The starting design was an 82-residue helical minibinder set against a type II toxin-antitoxin system RelE/ParE family toxin from Coriobacteriales.

Target sequence, possibly one domain of the protein: MDKLYATKKLEEICTDEKKCRRMRPDIAKGIKLRHNALETAYDLDDLTSLDLGGRWHQLHGNRKNQWAGKLTKNYRIIVEPINGSIKVTEIEKTTDKASAIKVISIEDYH

Starting binder: MTKEERFREVEARVREFAGSLGSPDNREFMLRALREAGEQSTVPEKVAVLIAALQEVAERVNWEEAARAFRLMRELYEVVRQ

Backbone model:
């Protein structure tokens, strides 16, 4: 998938192995796995099948346009579709329309 | 191309990947997975064995090797999807 990043720091951490390991050694392995899965997947529906270890899931409520992937026990990476139209619940699962995603944040889920 | 023929093409690339791994332990792990896949009766079962192995080895290898593992997982999904 084509990817945009909310900040330059996120882009560096998510796309550069040396910088990732230096800046965030605590989550570097998770970033490696999610980065490669995101690069390889065609869309978010594909991502959930391709990257079982990421335990990708759609968020709820006012964040239902966003998806979370596992980095560690406590940390998640948050993404959202750029060209997707509608975020939906059970009958509103429309993520297979996304052609690109934006990496929003790395969040502590403890 | 038949599903069996597509599988054999991807299987050959998985074998090449296995041989290219820097760690002897990871190489043996993937070669064992290839033998286990060969023991399965159907293409979907063979694919499932190889995908599980590729997912596990991707955790233990460098970024370049992990990228190749994910591309192979994609190719294996394409075999059974089509």
């Amino acid at each position: 998938m084509d990817k945009l990043y909310a900040t330059k720091k996120l882009e560096e951490i998510c796309t550069d192995e040396k910088k990732c390991r230096r800046m965030r050694p605590d989550i570097a392995k998770g970033i490696k796995l999610r980065h490669n899965a995101l690069e390889t997947a065609y869309d978010l529906d594909d991502l959930t099948s391709l990257d079982l270890g990421g335990r990708w899931h759609q968020l709820h409520g006012n964040r239902k346009n966003q998806w979370a992937g596992k980095l560690t026990k406590n940390y998640r990476i948050i993404v959202e579709p750029i060209n997707g139209s509608i975020k939906v619940t059970e009958i509103e699962k429309t993520t297979d329309k996304a052609s690109a995603i934006k990496v929003i944040s790395i969040e502590d889920y403890h | 191309m038949t599903k069996e023929e597509r599988f054999r093409e991807v299987e050959a690339r998985v074998r090449e990947f296995a041989g290219s791994l820097g760690s002897p332990d990871n190489r043996e792990f993937m070669l064992r997975a290839l033998r286990e896949a060969g023991e399965q009766s159907t293409v979907p079962e063979k694919v499932a064995v190889l995908i599980a192995a590729l997912q596990e080895v991707a955790e233990r290898v460098n970024w370049e090797e992990a990228a190749r593992a994910f591309r192979l997982m994609r190719e294996l999904y394409e075999v059974v999807r089509q």

The binder lay against the toxin through the end of helix 3, the following loop and helix 4. The backbones of its Ala58, Glu59 and Val61 hydrogen-bonded to target Lys32. Along helix 4, Trp63 nestled among target Cys14 to Glu17, Cys20, Ile31, Lys32 and His35, while Phe70 covered target Asn36, Ala37, Thr40, Leu50 and Asp51. Further along, Tyr77 met target Ser49 and Leu50, and Arg74 and Arg81 formed salt bridges with target Asp46. All structures and effects described here came from computation, not from experiment.

Round 1 changed the binder by R60Y, and the prediction stayed about level with the reference, the best design so far and at this point the starting one. Arginine and tyrosine alike only grazed target Lys32 from helix 3, so there was apparently little to gain or lose. The change was not kept.

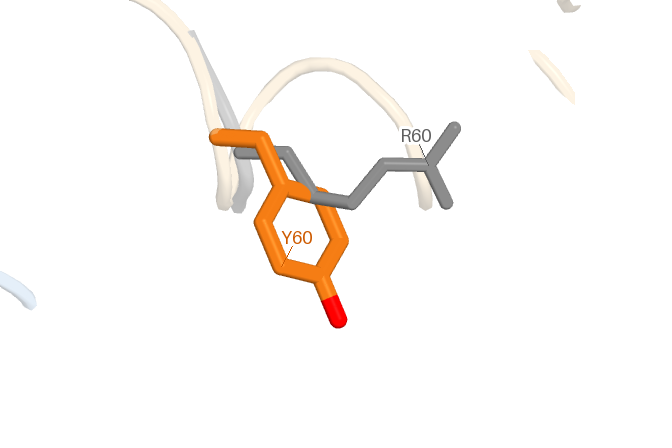
R60Y in close-up, with the old side chain gray and the new one orange; target residues, otherwise blue, are too distant to be drawn. In every panel, a dashed line is a polar contact in that particular model; only those that persist from model to model count as bonds in the text.

Round 2, K3R, made no appreciable predicted difference and was also set aside. The swap preserved a positive charge in helix 1, where neither side chain had any lasting contact with the toxin.

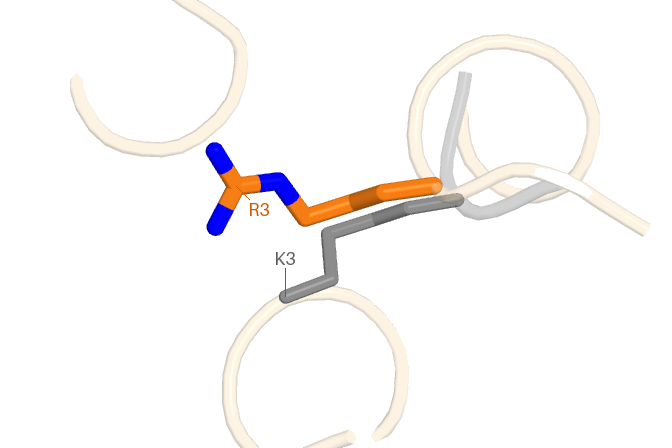
K3R, with no target residue near enough to be drawn.

With R74F in round 3, the modelled interaction got weaker. Binder Arg74 had rested against target Thr40 and Tyr42 while pairing with Asp46. Phenylalanine touched target Thr40 and Leu50 but could not form a salt bridge. Elsewhere on the binder, Phe70 lost target Thr40, Tyr77 lost its hydrogen bond to the target Ser49 backbone, and Glu78 came close to the like charge of target Asp46. This polar, acidic patch probably suited arginine better, and Arg74 stayed.

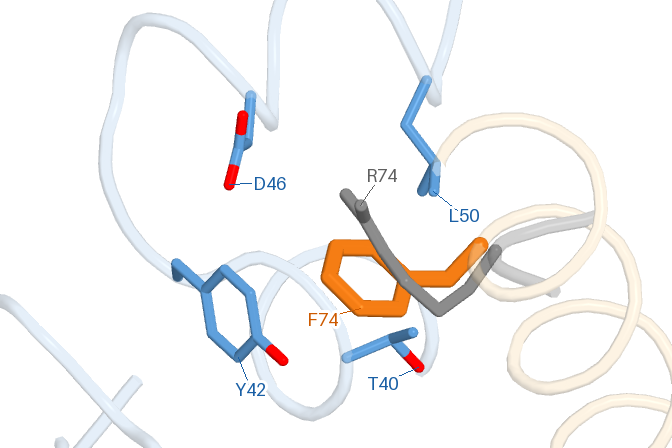
R74F beside target Thr40, Tyr42, Asp46 and Leu50.

In round 4, W63L came out far behind in the prediction. The binder's tryptophan had spanned the target's Cys14 to Cys20 stretch and the helix bearing Ile31, Lys32 and His35. The leucine variant could not be placed reliably, so its contacts were unknown. A small branched side chain presumably could not fill the space left by the broad indole ring.

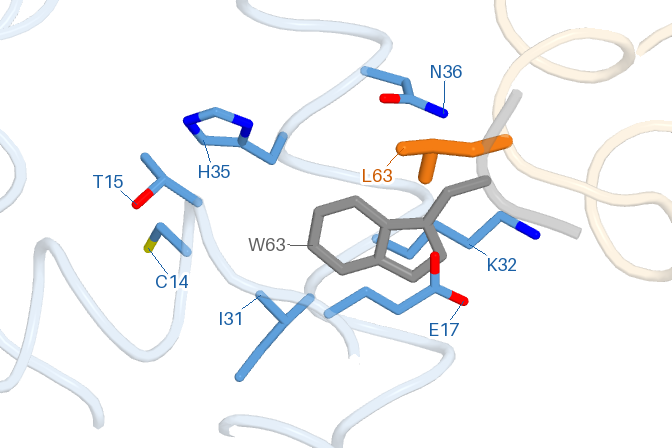
W63L with target Cys14, Thr15, Glu17, Ile31, Lys32, His35 and Asn36.

Round 5 tried W63F, and the predicted effect was strongly negative. Phenylalanine kept target Glu17 and Lys32 and picked up Lys29, but gave up the rest of the tryptophan's pocket. Helix 3 changed partners too: binder Ala58 and Glu59 lost their backbone hydrogen bonds to target Lys32, Glu59 bonded to target Lys29 instead, and binder Gln55 bonded to the backbone of target Ser49 and Leu50. A smaller aromatic ring seemed insufficient to hold the original arrangement.

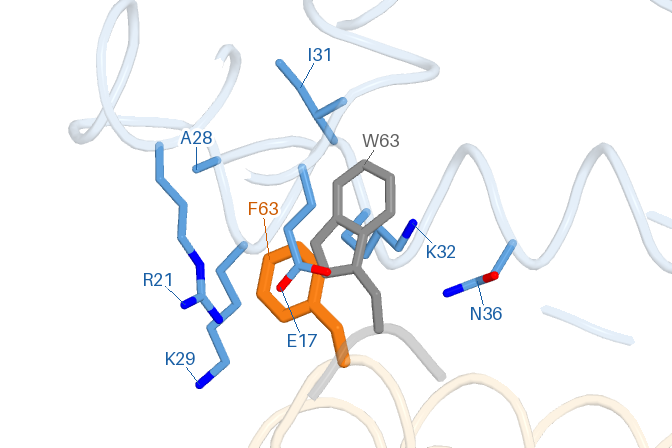
W63F among target Glu17, Arg21, Ala28, Lys29, Ile31, Lys32 and Asn36.

W63Q, in round 6, was expected to reduce affinity greatly. No dependable placement emerged for this variant. Glutamine can donate a hydrogen bond, as tryptophan can, but lacks its wide nonpolar face. Together with leucine and phenylalanine, it suggested that the pocket called for the size and shape of the whole indole. The reference retained Trp63.

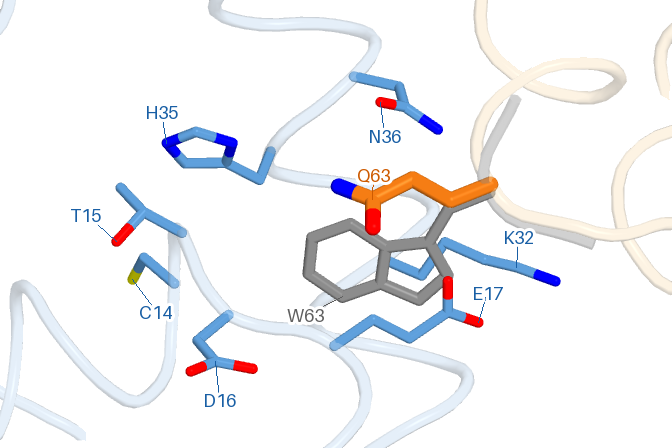
W63Q with target Cys14, Thr15, Asp16, Glu17, Lys32, His35 and Asn36.

Round 7 brought Y77L, and the modelled interaction got much stronger. The binder's tyrosine had leaned on target Ser49 and Leu50 and hydrogen-bonded to the Ser49 backbone. Leucine kept both neighbours without that bond. No new partner accounted for the gain, but a compact aliphatic side chain may have fitted more comfortably against target Leu50. The design with Leu77 became the reference.

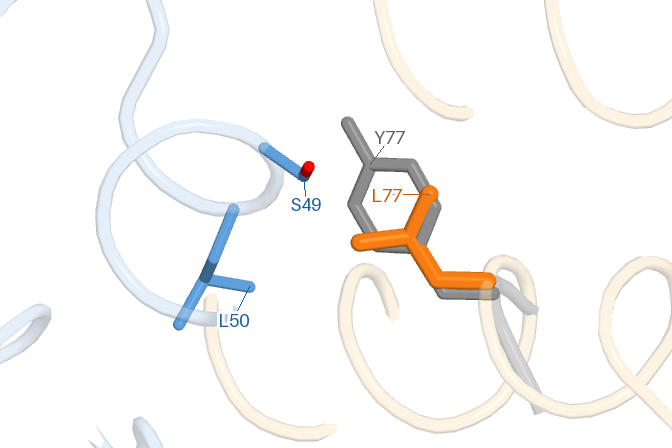
Y77L next to target Ser49 and Leu50.

In round 8, F70S fell far behind this new reference in the prediction. From the middle of helix 4, Phe70 had reached target Leu33, Asn36, Ala37, Thr40, Leu50 and Asp51, whereas serine reached only Asn36. Binder Glu59 also lost its backbone bond to target Lys32, and binder Trp63 lost target His35. A new hydrogen bond from binder Arg74 to target Tyr42 apparently could not make up for uncovering this partly nonpolar surface.

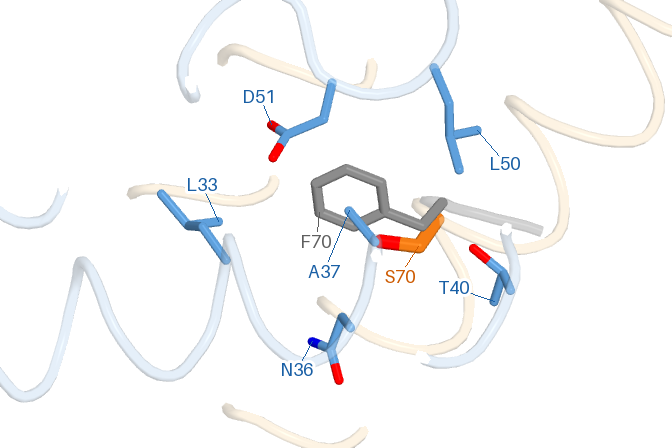
F70S facing target Leu33, Asn36, Ala37, Thr40, Leu50 and Asp51.

The predicted effect of Q55W in round 9 was negative. Gln55, in binder helix 3, had only brushed target Leu52 and Gly53, while tryptophan lay against both, as well as Leu33 and Asp51. The added contact did not explain the setback, though a bulky ring might have crowded this edge or shielded the aspartate from water. Gln55 remained.

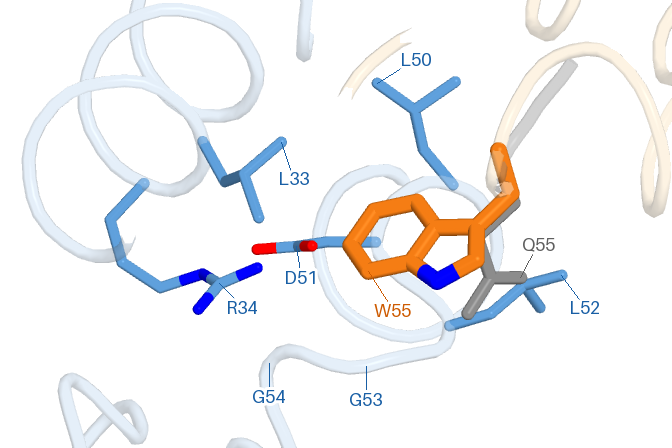
Q55W near target Leu33, Arg34 and Leu50 through Gly54.

Round 10 introduced L77G, which weakened the modelled interaction. With no side chain, binder Gly77 no longer held target Ser49 and Leu50, and the salt bridge between binder Arg81 and target Asp46 disappeared as well. Lost packing was the likely cause, perhaps compounded by glycine's tendency to loosen a helix.

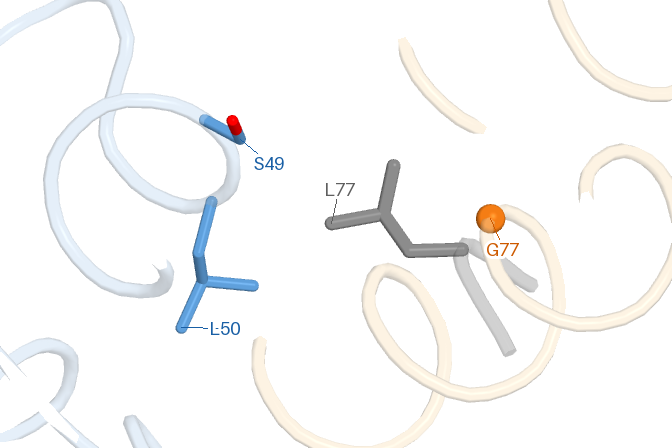
L77G alongside target Ser49 and Leu50.

E39R, in round 11, was essentially neutral in the prediction and was not carried forward. It reversed a charge in binder helix 2, where neither residue steadily engaged the target. A hydrogen bond present in the reference, from binder Glu78 to target Tyr42, dropped out without evident cost.

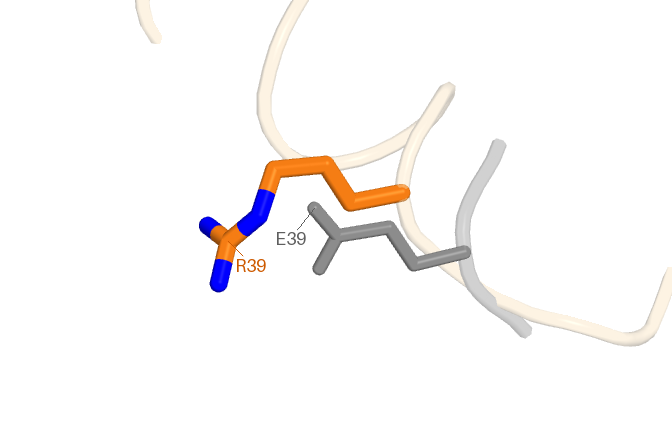
E39R, with no target residue within drawing distance.

Round 12 made the change N62S and left the expected affinity about where it was. In the binder loop just before Trp63, both small polar residues merely skimmed target Glu17 and Lys32, which suggested a minor role for this side chain. Asn62 stayed.

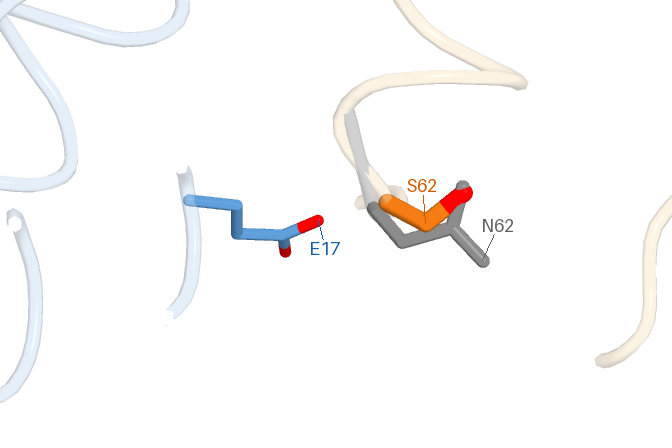
N62S with target Glu17.

In round 13, Q55M came out roughly even with the reference in the prediction and was not adopted. Methionine settled against target Asp51, where glutamine had made only glancing contact with Leu52 and Gly53. Its flexible chain was perhaps easier to accommodate than tryptophan's ring, but in neither case did extra contact bring a benefit.

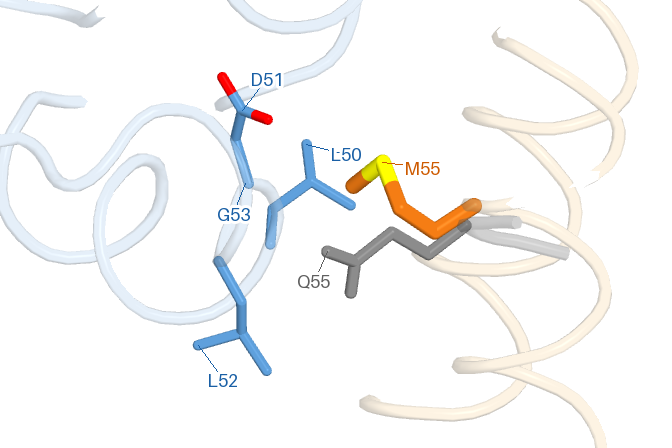
Q55M beside target Leu50, Asp51, Leu52 and Gly53.

F70M followed in round 14 and was expected to reduce affinity sharply. Methionine preserved the contacts with target Ala37, Thr40 and Leu50 but missed Leu33, Asn36 and Asp51. Read alongside the serine result, this implied that nonpolar character alone was not enough and that the breadth and rigidity of the ring mattered. The binder kept Phe70.

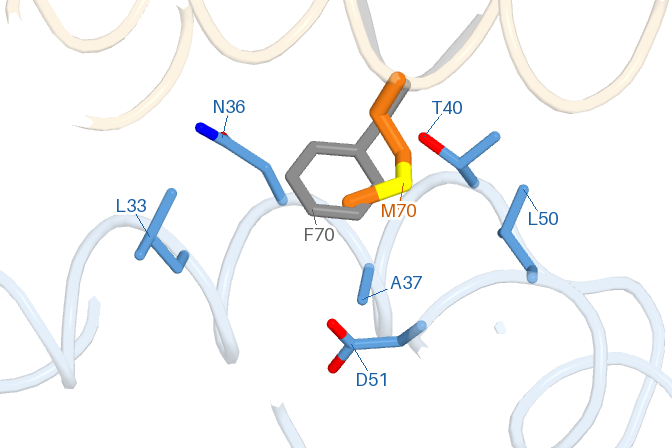
F70M against target Leu33, Asn36, Ala37, Thr40, Leu50 and Asp51.

Round 15 tested L77Q, which came out behind in the prediction. Glutamine touched target Leu50 and restored the hydrogen bond to the Ser49 backbone, but lacked leucine's packing against Ser49. Tyrosine and glutamine had both made that bond and both trailed leucine, as did glycine, so nonpolar fit appeared to be what counted here. Leu77 was retained.

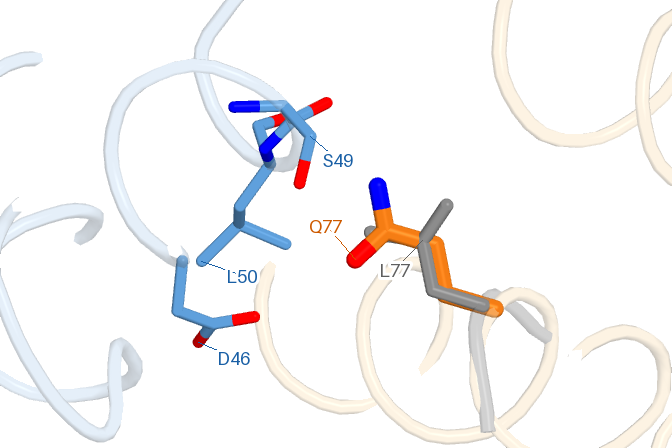
L77Q with target Asp46, Ser49 and Leu50.

With A67G in round 16, the predicted effect was positive. In binder helix 4, alanine and glycine each made only faint contact with target Asn36 and Thr40, so the contacts left the gain unexplained. Removing the methyl group may have let the helix settle more easily between Trp63 and Phe70, but that was conjecture. The change was carried into the reference.

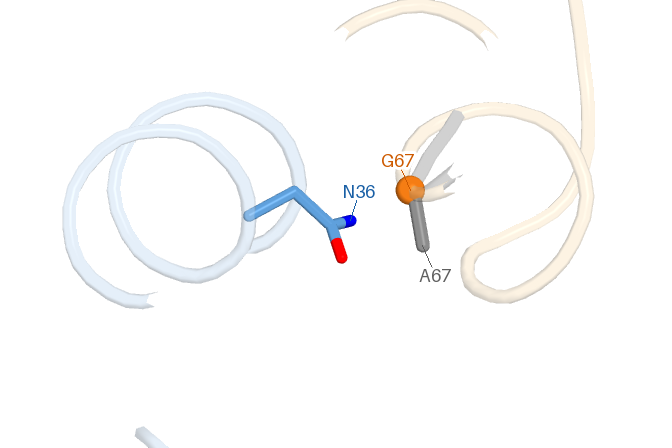
A67G near target Asn36.

The best design overall combined Y77L and A67G. It came out far ahead of the start in the prediction, with a confidently modelled interface.

Final binder: MTKEERFREVEARVREFAGSLGSPDNREFMLRALREAGEQSTVPEKVAVLIAALQEVAERVNWEEAGRAFRLMRELLEVVRQ

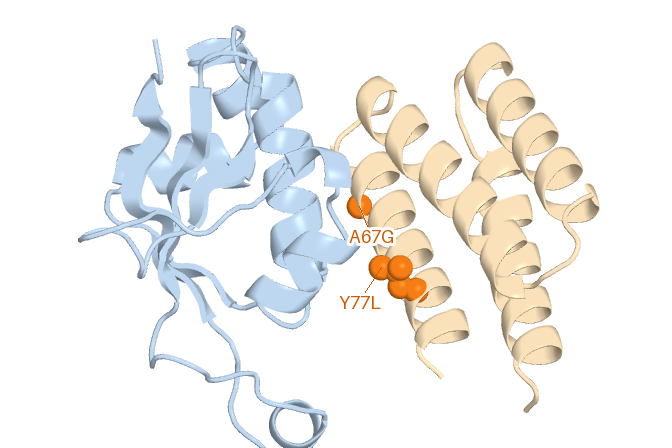
The whole final complex, with the target pale blue, the binder pale orange and the side chains that differ from the start as orange spheres.

Against this target, the predictions favored a helix presenting tryptophan at binder position 63 to the pocket between target Cys14 and His35, phenylalanine at 70 to the surface around target Ala37 and Leu50, and leucine at 77 to target Ser49 and Leu50. Glycine was preferred to alanine at 67, though it was tried only alongside Leu77. Arginine was preferred to phenylalanine at 74, and in the final model it hydrogen-bonded to the target Thr40 backbone, leaving the salt bridge with target Asp46 to binder Arg81. That bridge and the backbone bonds from binder Ala58, Glu59 and Val61 to target Lys32 were present at both start and finish, although those residues were never varied.

The predictions disfavored smaller side chains at 63, loss of the ring at 70, tyrosine, glutamine or glycine at 77, and tryptophan at 55. They were indifferent to the changes tried at 3, 39, 60 and 62. On the whole, they appeared to favor well-matched side-chain shapes along helix 4 over extra hydrogen bonds or added contact at the rim.